Reading mutations in an antibody against ribosomal protein uL18

Our target is bacterial uL18, a protein of the large ribosomal subunit. The site is a stretch of strands bearing aromatic and aliphatic side chains, with a helix alongside. Nothing here has been tested at the bench: structures and binding outcomes alike are a model's predictions.

The target sequence: MKHTKTEKRERRKMHIRKNLNGTSVKPRVFVFKSNKYFYAGVADDEKSIVLMSKMVHKKEEDIVKMAKTFASDLKKKKIEVAVFDRSGYRYHGLIAAFADELRNNGIKI

The starting antibody Fv: VH: QVQLVQSGAEVKKPGSSVKVSCKASGYTFPFASDSWVRQAPGQGLEYLGIIDWVIGLTNYNEKFKGRVTITADKSTSTAYMELSSLRSEDTAVYYCARRHLMPVDDHNDVDVWGQGTMVTVSS VL: DVVMTQSPLSLPVTLGQPASISCRSSQSVVDFLDDNALYWFQQRPGQSPRRLIYKASNRDSGVPDRFSGSGSGTDFTLKISRVEAEDVGVYYCMQEKQFPRTFGQGTKLEIK

The two are predicted to dock like this:
């Protein structure tokens, strides 16, 4: 049976999720993209809450700006280390741009 | 404009379960969360729980301890709330409330409520 | 749970006069992002709740400017500068800082 891109992404997401867990001191930063939008959030999996989230148009400049905002908000709370959950996406393109910008702004992922 | 349409009124016996659906009509964003709230006749609002559509995180008010289950089906833009082991004090109007993000330059999220579903529990 | 206490619970008002509703929380509702996670809802007779105010002081789209919210931390106020007949209903505050989200008891606004 052939697997679609969506089915392959879901399998990668499930596998990564088994090994990733965010906490209030080392939260999980996750991403999702659709045709028009890029979504990112920060989760405390121990408390089952999303600490922050933002959605922007799927354009690199907007994604980079969002990453700067996320990094700033995390640093205000003295959170400098996070678990990055690429949610089954490959680490390139817009996913990499977001993650690289978090690193450029002092978030260890 | 997004509207939420809930399933119809139900009359249930004590000990049974009810499953209420909440479907968006029109366009929806994929980045949403659904909350469920109930209102007993003549009473205030009581929060049951929430599901996040993106990562599937759920959280339930401990008052309902394992009796409530909230699920979502992205392909149909429909959320569901199931309440089991029904009691007469569960008689209420049940609301879904969907919050979805907007692209943020100057705007906040959008908060939309369904019309409510009357669930009556009587012997 | 965060207890939300509204006053008054019944608020008869003459048309055209101002109305004020207080909401107090048992603990601070300032969230992770330093926003007041405090919301105001209106429920007209026979209708679903409608969000009027988010994050203590911001009006939702389509909410008349006669509605305003204020306060911070634990102490919040909803004001209606000039009450109109369509404002009849029950008003609830709600907090989102701590799960479960909790509502105040409601304030029933009536025209006298």
């Amino acid at each position: 049976m052939k697997h679609t891109k969506t089915e392959k992404r879901e399998r990668r997401k499930m596998h990564i999720r088994k090994n990733l867990n965010g906490t209030s001191v080392k939260p999980r930063v996750f991403v999702f993209k659709s045709n028009k939008y890029f979504y990112a959030g920060v989760a405390d999996d121990e408390k089952s809450i999303v600490l922050m989230s933002k959605m922007v148009h799927k354009k690199e400049e907007d994604i980079v700006k969002m990453a700067k905002t996320f990094a700033s908000d995390l640093k205000k709370k003295k959170i400098e280390v996070a678990v990055f959950d690429r949610s089954g996406y490959r680490y390139h393109g817009l996913i990499a741009a977001f993650a690289d910008e978090l690193r450029n702004n002092g978030i260890k992922i | 404009q997004v509207q939420l349409v809930q399933s119809g009124a139900e009359v249930k016996k004590p000990g049974s379960s009810v499953k209420v659906s909440c479907k968006a009509s029109g366009y929806t964003f994929p980045f949403a969360s659904d909350s469920w709230v109930r209102q007993a006749p003549g009473q205030g609002l009581e929060y049951l729980g929430i599901i996040d559509w993106v990562i599937g995180l759920t959280n339930y008010n401990e008052k309902f301890k394992g009796r409530v289950t909230i699920t979502a089906d992205k392909s149909t833009s429909t959320a569901y709330m199931e309440l089991s082991s029904l009691r007469s004090e569960d008689t209420a109007v049940y609301y879904c409330a969907r919050r979805h993000l907007m692209p943020v330059d100057d705007h906040n999220d959008v908060d939309v409520w369904g019309q409510g579903t009357m669930v009556t529990v009587s012997s | 749970d965060v207890v939300m206490t509204q006053s008054p619970l019944s608020l008869p008002v003459t048309l055209g006069q101002p109305a004020s509703i207080s909401c107090r929380s048992s603990q601070s509702v300032v969230d992770f992002l330093d926003d007041n996670a405090l919301y105001w809802f209106q429920q007209r007779p026979g209708q679903s709740p409608r969000r009027l105010i988010y994050k203590a002081s911001n009006r939702d789209s389509g909410v008349p400017d006669r509605f305003s919210g204020s306060g911070s931390g634990t102490d919040f106020t909803l004001k209606i500068s000039r009450v109109e007949a369509e404002d009849v209903g029950v008003y609830y505050c709600m907090q989102e800082k701590q799960f479960p989200r909790t509502f105040g008891q409601g304030t029933k606004l009536e025209i006298k």

Antibody residues carry HC for heavy chain or LC for light chain, and all others belong to the target. Numbering is sequential along each chain. At the outset, HC F31, HC V54, HC I55, HC L101 and HC P103 together cover target F30, F32, Y37, Y39, M55 and H57, while the light chain reaches the helix around K77. Each round starts from the best design so far and is judged against it.

Round 1. Is predicted binding diminished by HC P30A + LC F32Y?

Result: Yes, diminished, so both mutations are dropped. HC A30 finds target F32, but HC V54 loses it. LC F32 lies against target L51, M52, K77 and I79; tyrosine adds hydrogen bonds to S24 and K47 but gives up M52 and I79. Those polar bonds may not repay the lost hydrophobic contact.

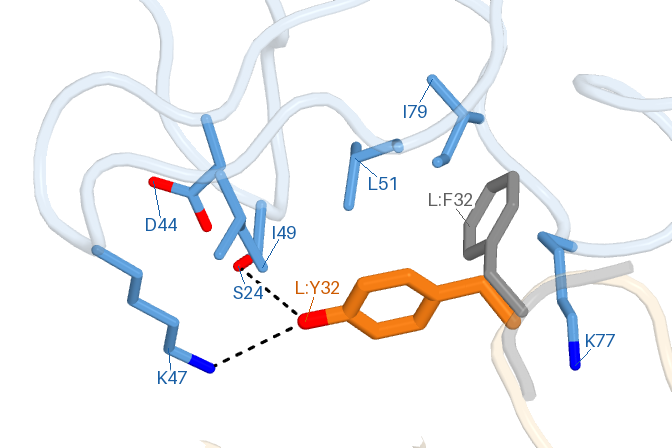
LC F32Y near target S24, K47, L51 and K77, with the old side chain gray, the new one orange and target residues blue. In every panel, a dashed line is a polar contact in that particular model; a bond that most other predictions lack is treated as absent in the text.

Round 2. Claim: HC N59H + HC L101I makes a better predicted binder. Agree or disagree?

Result: Disagree; it is worse, and we keep the start. Either residue at HC 59 only grazes target K47, S48 and I49. At HC 101, isoleucine keeps target Y39 but loses M55, perhaps because branching close to the backbone fits poorly here.

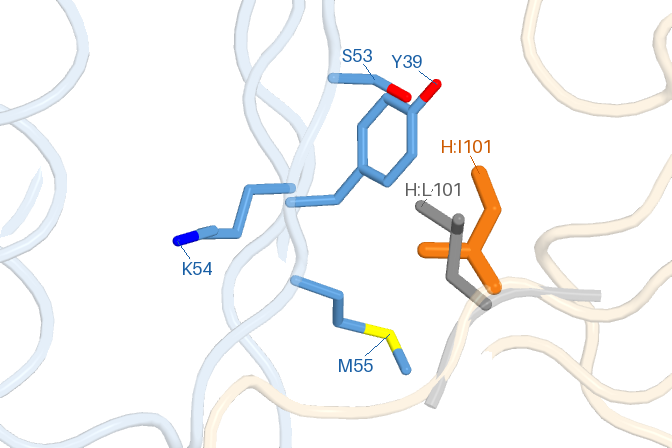
HC L101I with target Y39, S53, K54 and M55.

Round 3. How would you tag HC I55P + HC M102Q for predicted binding: better, worse or tie?

Result: Better, and both mutations go forward. Proline retains isoleucine's contact with target F30, and HC 102 still just brushes M55. The gains lie elsewhere: HC F29 meets target M55, and HC D52 meets V50. Proline restricts the backbone and may settle its loop favourably, though we cannot credit either mutation alone.

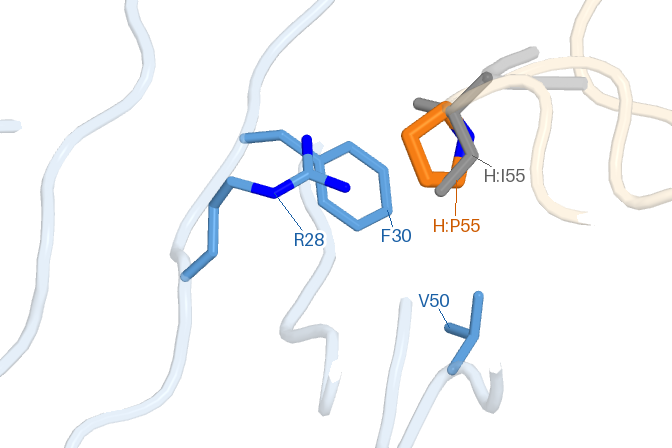
HC I55P with target R28, F30 and V50.

Round 4. Does HC T58L + HC L101Y favour or disfavour modelled binding?

Result: It strongly disfavours it, and is discarded. HC 58 loses only a faint touch on target S48. HC L101 by now rests against Y39, S53, K54 and M55, whereas tyrosine merely skims S53. HC P103 also loses H57, and LC L33 loses M52, suggesting that the bulky ring displaces the antibody.

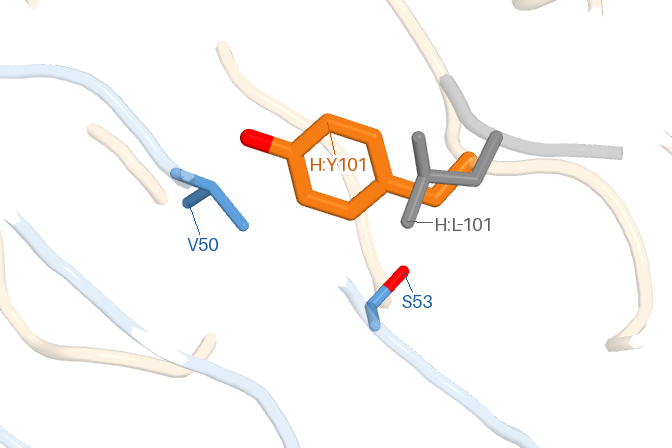
HC L101Y with target V50 and S53, the old binder laid onto the new pose.

Round 5. What is the predicted effect of HC V54Y + HC P103D on binding?

Result: Negative, severely so, and neither is kept. Beforehand, HC V54 sits among target F30, F32 and Y39, and HC P103 against Y37, M55, V56 and H57. The variant cannot be placed reliably, so we have no new contacts to read. Crowding at one position and buried charge at the other are plausible causes.

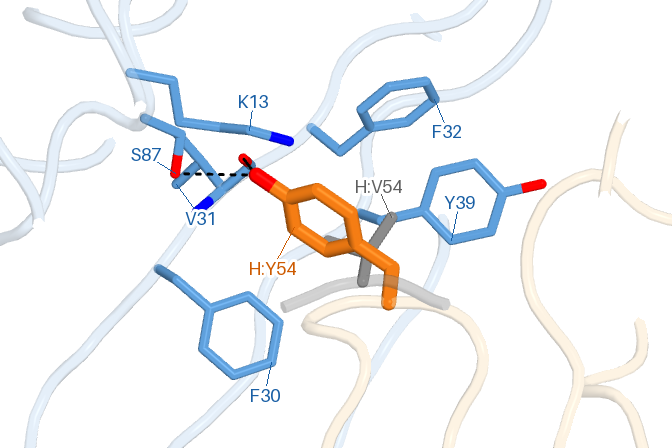
HC V54Y with target F30, F32 and Y39.

Round 6. Is complex formation expected to be favoured or disfavoured by HC V54K + HC P55L?

Result: Heavily disfavoured, so we leave both behind. No trustworthy arrangement of the complex emerges. Lysine would bring a charge to the aromatic patch that valine occupies, and replacing the proline beside target F30 might loosen the loop.

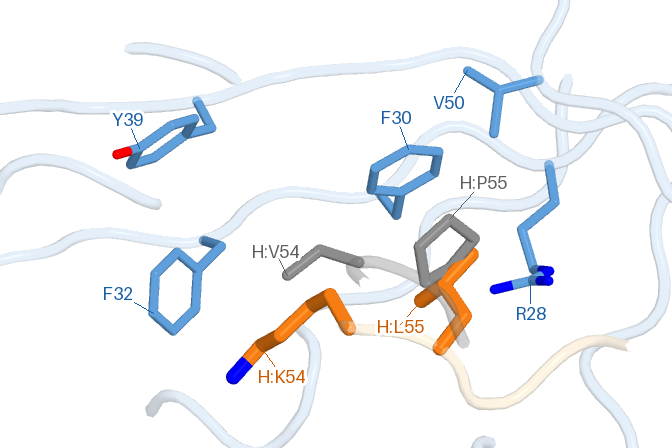
HC V54K + HC P55L with target R28, F30, F32 and Y39.

Round 7. Is computed binding diminished in the HC V54T + LC F32M variant?

Result: Yes, greatly, and the best design so far stands. The model is unsure where this variant sits. Threonine is about valine's size but offers the target aromatics a hydroxyl, while methionine replaces a flat ring with a flexible chain beside target L51, M52, K77 and I79. Either could be costly.

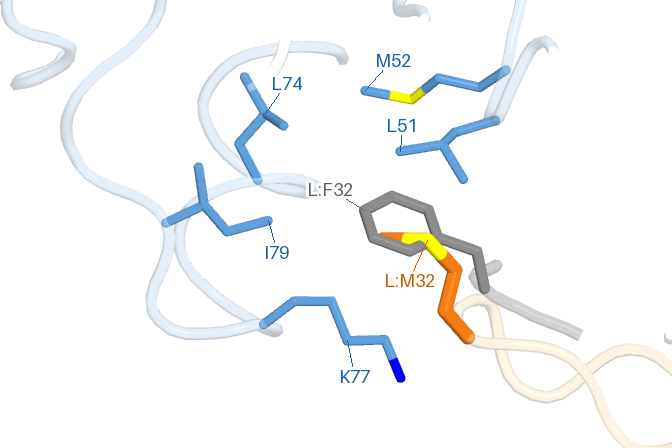
LC F32M with target L51, M52, L74, K77 and I79, the variant laid onto the earlier design's pose.

Round 8. Claim: HC L101T + HC Q102Y improves predicted binding. Do you agree?

Result: Disagree; it does worse and is set aside. HC 102 stays at the fringe of target M55. Threonine at HC 101 keeps only a glancing touch on M55, and seems too short and polar to cover Y39, S53 and K54 as leucine does.

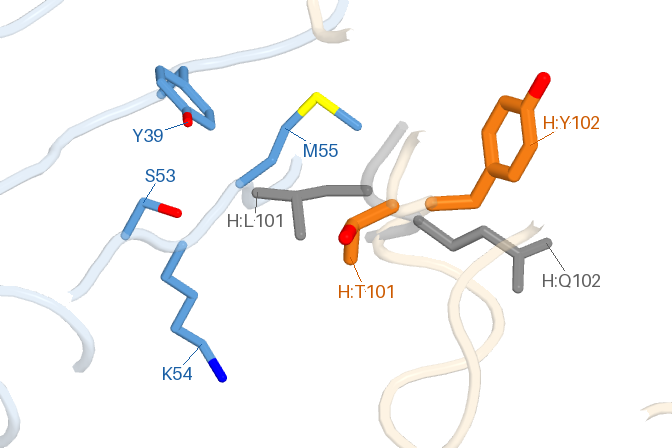
HC L101T + HC Q102Y with target Y39, S53, K54 and M55.

Round 9. Better, worse or tie: which describes modelled binding for HC V54Q + LC F32E?

Result: Worse, by a wide margin, and both are dropped. Without a dependable structure, we can only reason from chemistry. Two hydrophobic side chains become polar, and burying them probably costs too much, even with target K77 as a possible partner for glutamate.

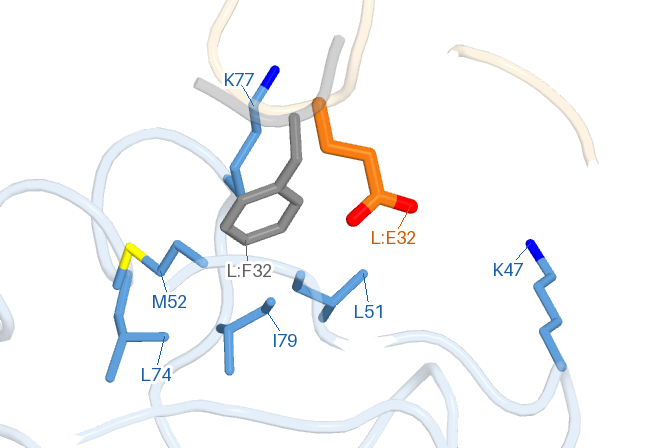
LC F32E with target L51, M52, K77 and I79.

Round 10. Would you expect HC N59D + HC P103L to favour or disfavour binding?

Result: It sharply disfavours predicted binding, and neither survives. In the best design so far, HC N59 hydrogen-bonds to the backbone of target K47 and S48. Aspartate lacks asparagine's side-chain donor, and leucine at HC 103 may upset the fit against Y37, M55, V56 and H57. Both ideas are conjecture, since the variant's placement is uncertain.

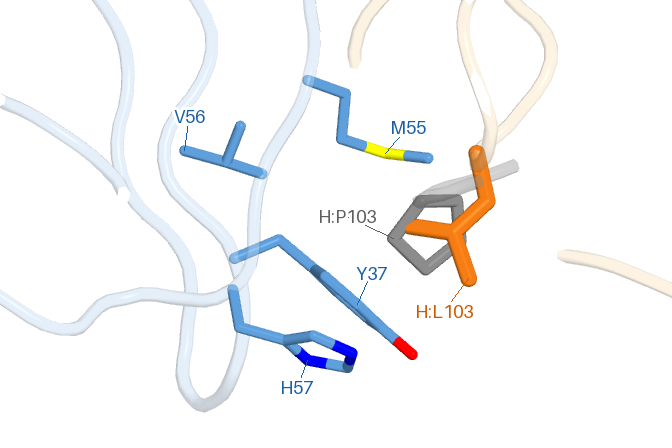
HC P103L with target Y37, M55, V56 and H57.

Round 11. What verdict describes the effect of HC D52Y + HC L57I on computed binding?

Result: Positive, and both join the design. Tyrosine contacts target V50, as aspartate does; isoleucine keeps S48 but releases I49. Elsewhere, LC F32 gains L74. An aromatic ring plausibly suits the nonpolar V50 better than a carboxylate, but the two mutations are never tested apart.

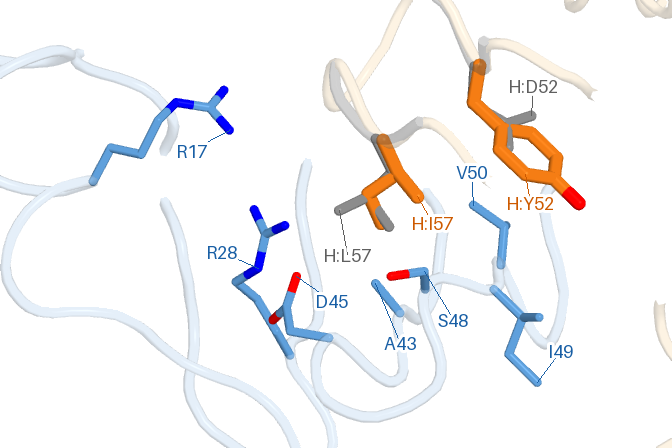
HC D52Y + HC L57I with target R28, S48, I49 and V50.

Round 12. In the model, is complex formation favoured or disfavoured by LC L33D + LC F99K?

Result: Strongly disfavoured, so the pair is rejected. LC 33 trades contact with target M52 and D73 for packing and a salt bridge with K77. LC 99, previously without a steady partner, just grazes K47. HC Y52 gains I49, but HC V54 loses its backbone hydrogen bond to Y39, HC L101 leaves Y39, and HC P103 leaves H57. The salt bridge apparently cannot offset this wider disruption.

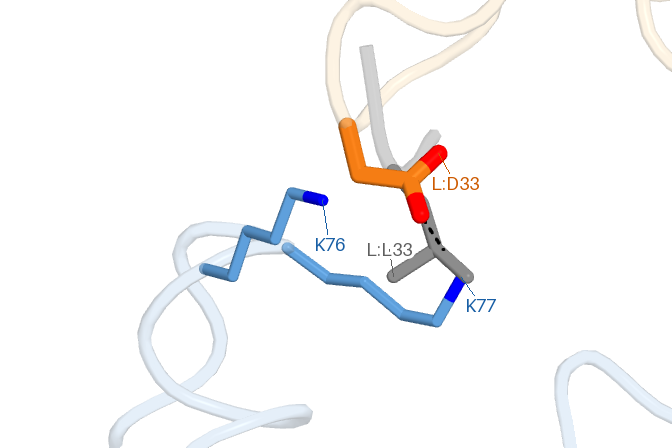
LC L33D with target K76 and K77, the old binder laid onto the new pose.

Round 13. Does HC L101M + LC K97T diminish predicted binding?

Result: No, it is about the same, and we keep the best design so far. Methionine loses target Y39 but holds S53, K54 and M55, so a flexible hydrophobic chain seems able to stand in for leucine. LC 97 makes no lasting contact either way.

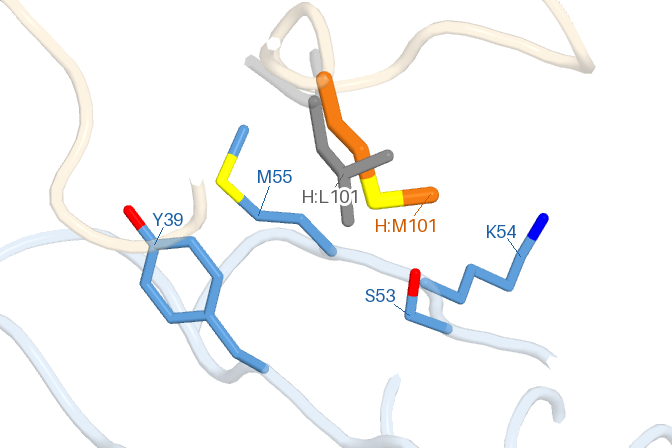
HC L101M with target Y39, S53, K54 and M55.

Round 14. Claim: the HC Q102I + LC F32Y variant is a better modelled binder. Agree or disagree?

Result: Disagree; it is worse and goes no further. HC 102 remains marginal beside target M55. The tyrosine makes a backbone hydrogen bond to K77 but sheds M52, L74 and I79, and HC P103 loses H57. As in round 1, the hydroxyl appears ill suited to this hydrophobic spot.

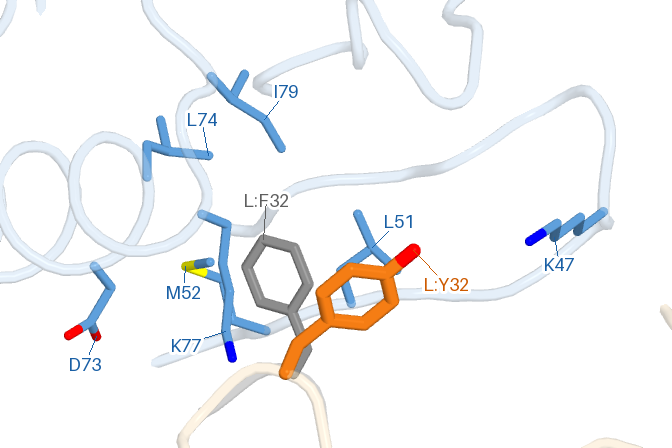
LC F32Y with target L51, M52, L74, K77 and I79.

Round 15. For predicted binding, is HC V104I + HC D105T better, worse or a tie?

Result: Roughly a tie, so neither is adopted. HC 104 has no steady contact before or after, and HC 105 goes from none to a light touch on target K54. HC V54 picks up target F32 without evident benefit.

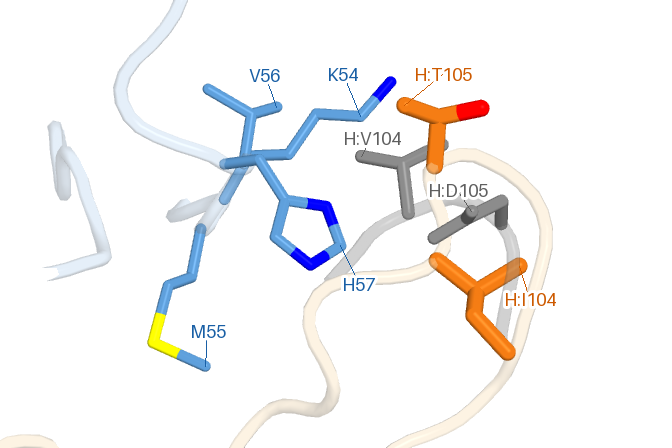
HC V104I + HC D105T with target K54, M55, V56 and H57.

The overall best comes from round 11 and carries HC D52Y + HC I55P + HC L57I + HC M102Q. It is predicted to bind far better than the start, with a confidently modelled interface, although HC K74 lies near the like charge of target K13.

Its sequence: VH: QVQLVQSGAEVKKPGSSVKVSCKASGYTFPFASDSWVRQAPGQGLEYLGIIYWVPGITNYNEKFKGRVTITADKSTSTAYMELSSLRSEDTAVYYCARRHLQPVDDHNDVDVWGQGTMVTVSS VL: DVVMTQSPLSLPVTLGQPASISCRSSQSVVDFLDDNALYWFQQRPGQSPRRLIYKASNRDSGVPDRFSGSGSGTDFTLKISRVEAEDVGVYYCMQEKQFPRTFGQGTKLEIK

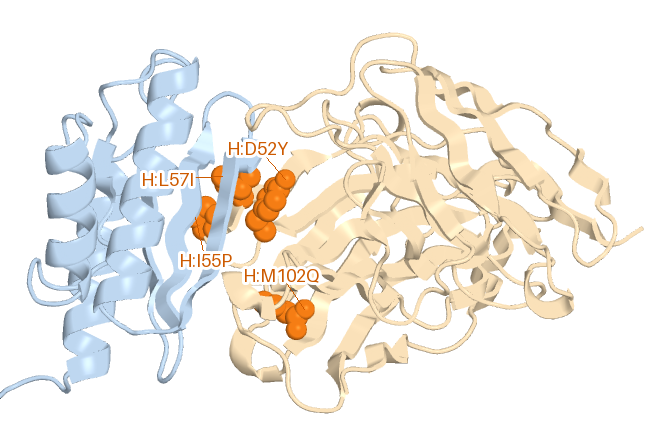
The whole final complex, target pale blue and binder pale orange, with side chains that differ from the start as orange spheres.

So what does this target want? The predictions favour closely fitted hydrophobic side chains across its strands: valine at HC 54 against F30 and Y39, leucine or methionine at HC 101 along S53 to M55, and proline at HC 103 against Y37, M55 and H57. HC F29 and HC F31 add aromatic cover, though neither is varied. Toward the helix, they favour LC F32 and LC L33, with LC D34 pairing with target K77. HC P55 and HC Y52 each arrive in an improving pair, and HC N59 supplies hydrogen bonds to the target backbone.

Because every mutation comes with a partner, the warnings are inferences. The predictions argue against polarity or bulk at HC 54, beta-branching or a large ring at HC 101, replacing HC P103 or LC F32, and surrendering hydrophobic contact to gain a hydrogen bond or salt bridge.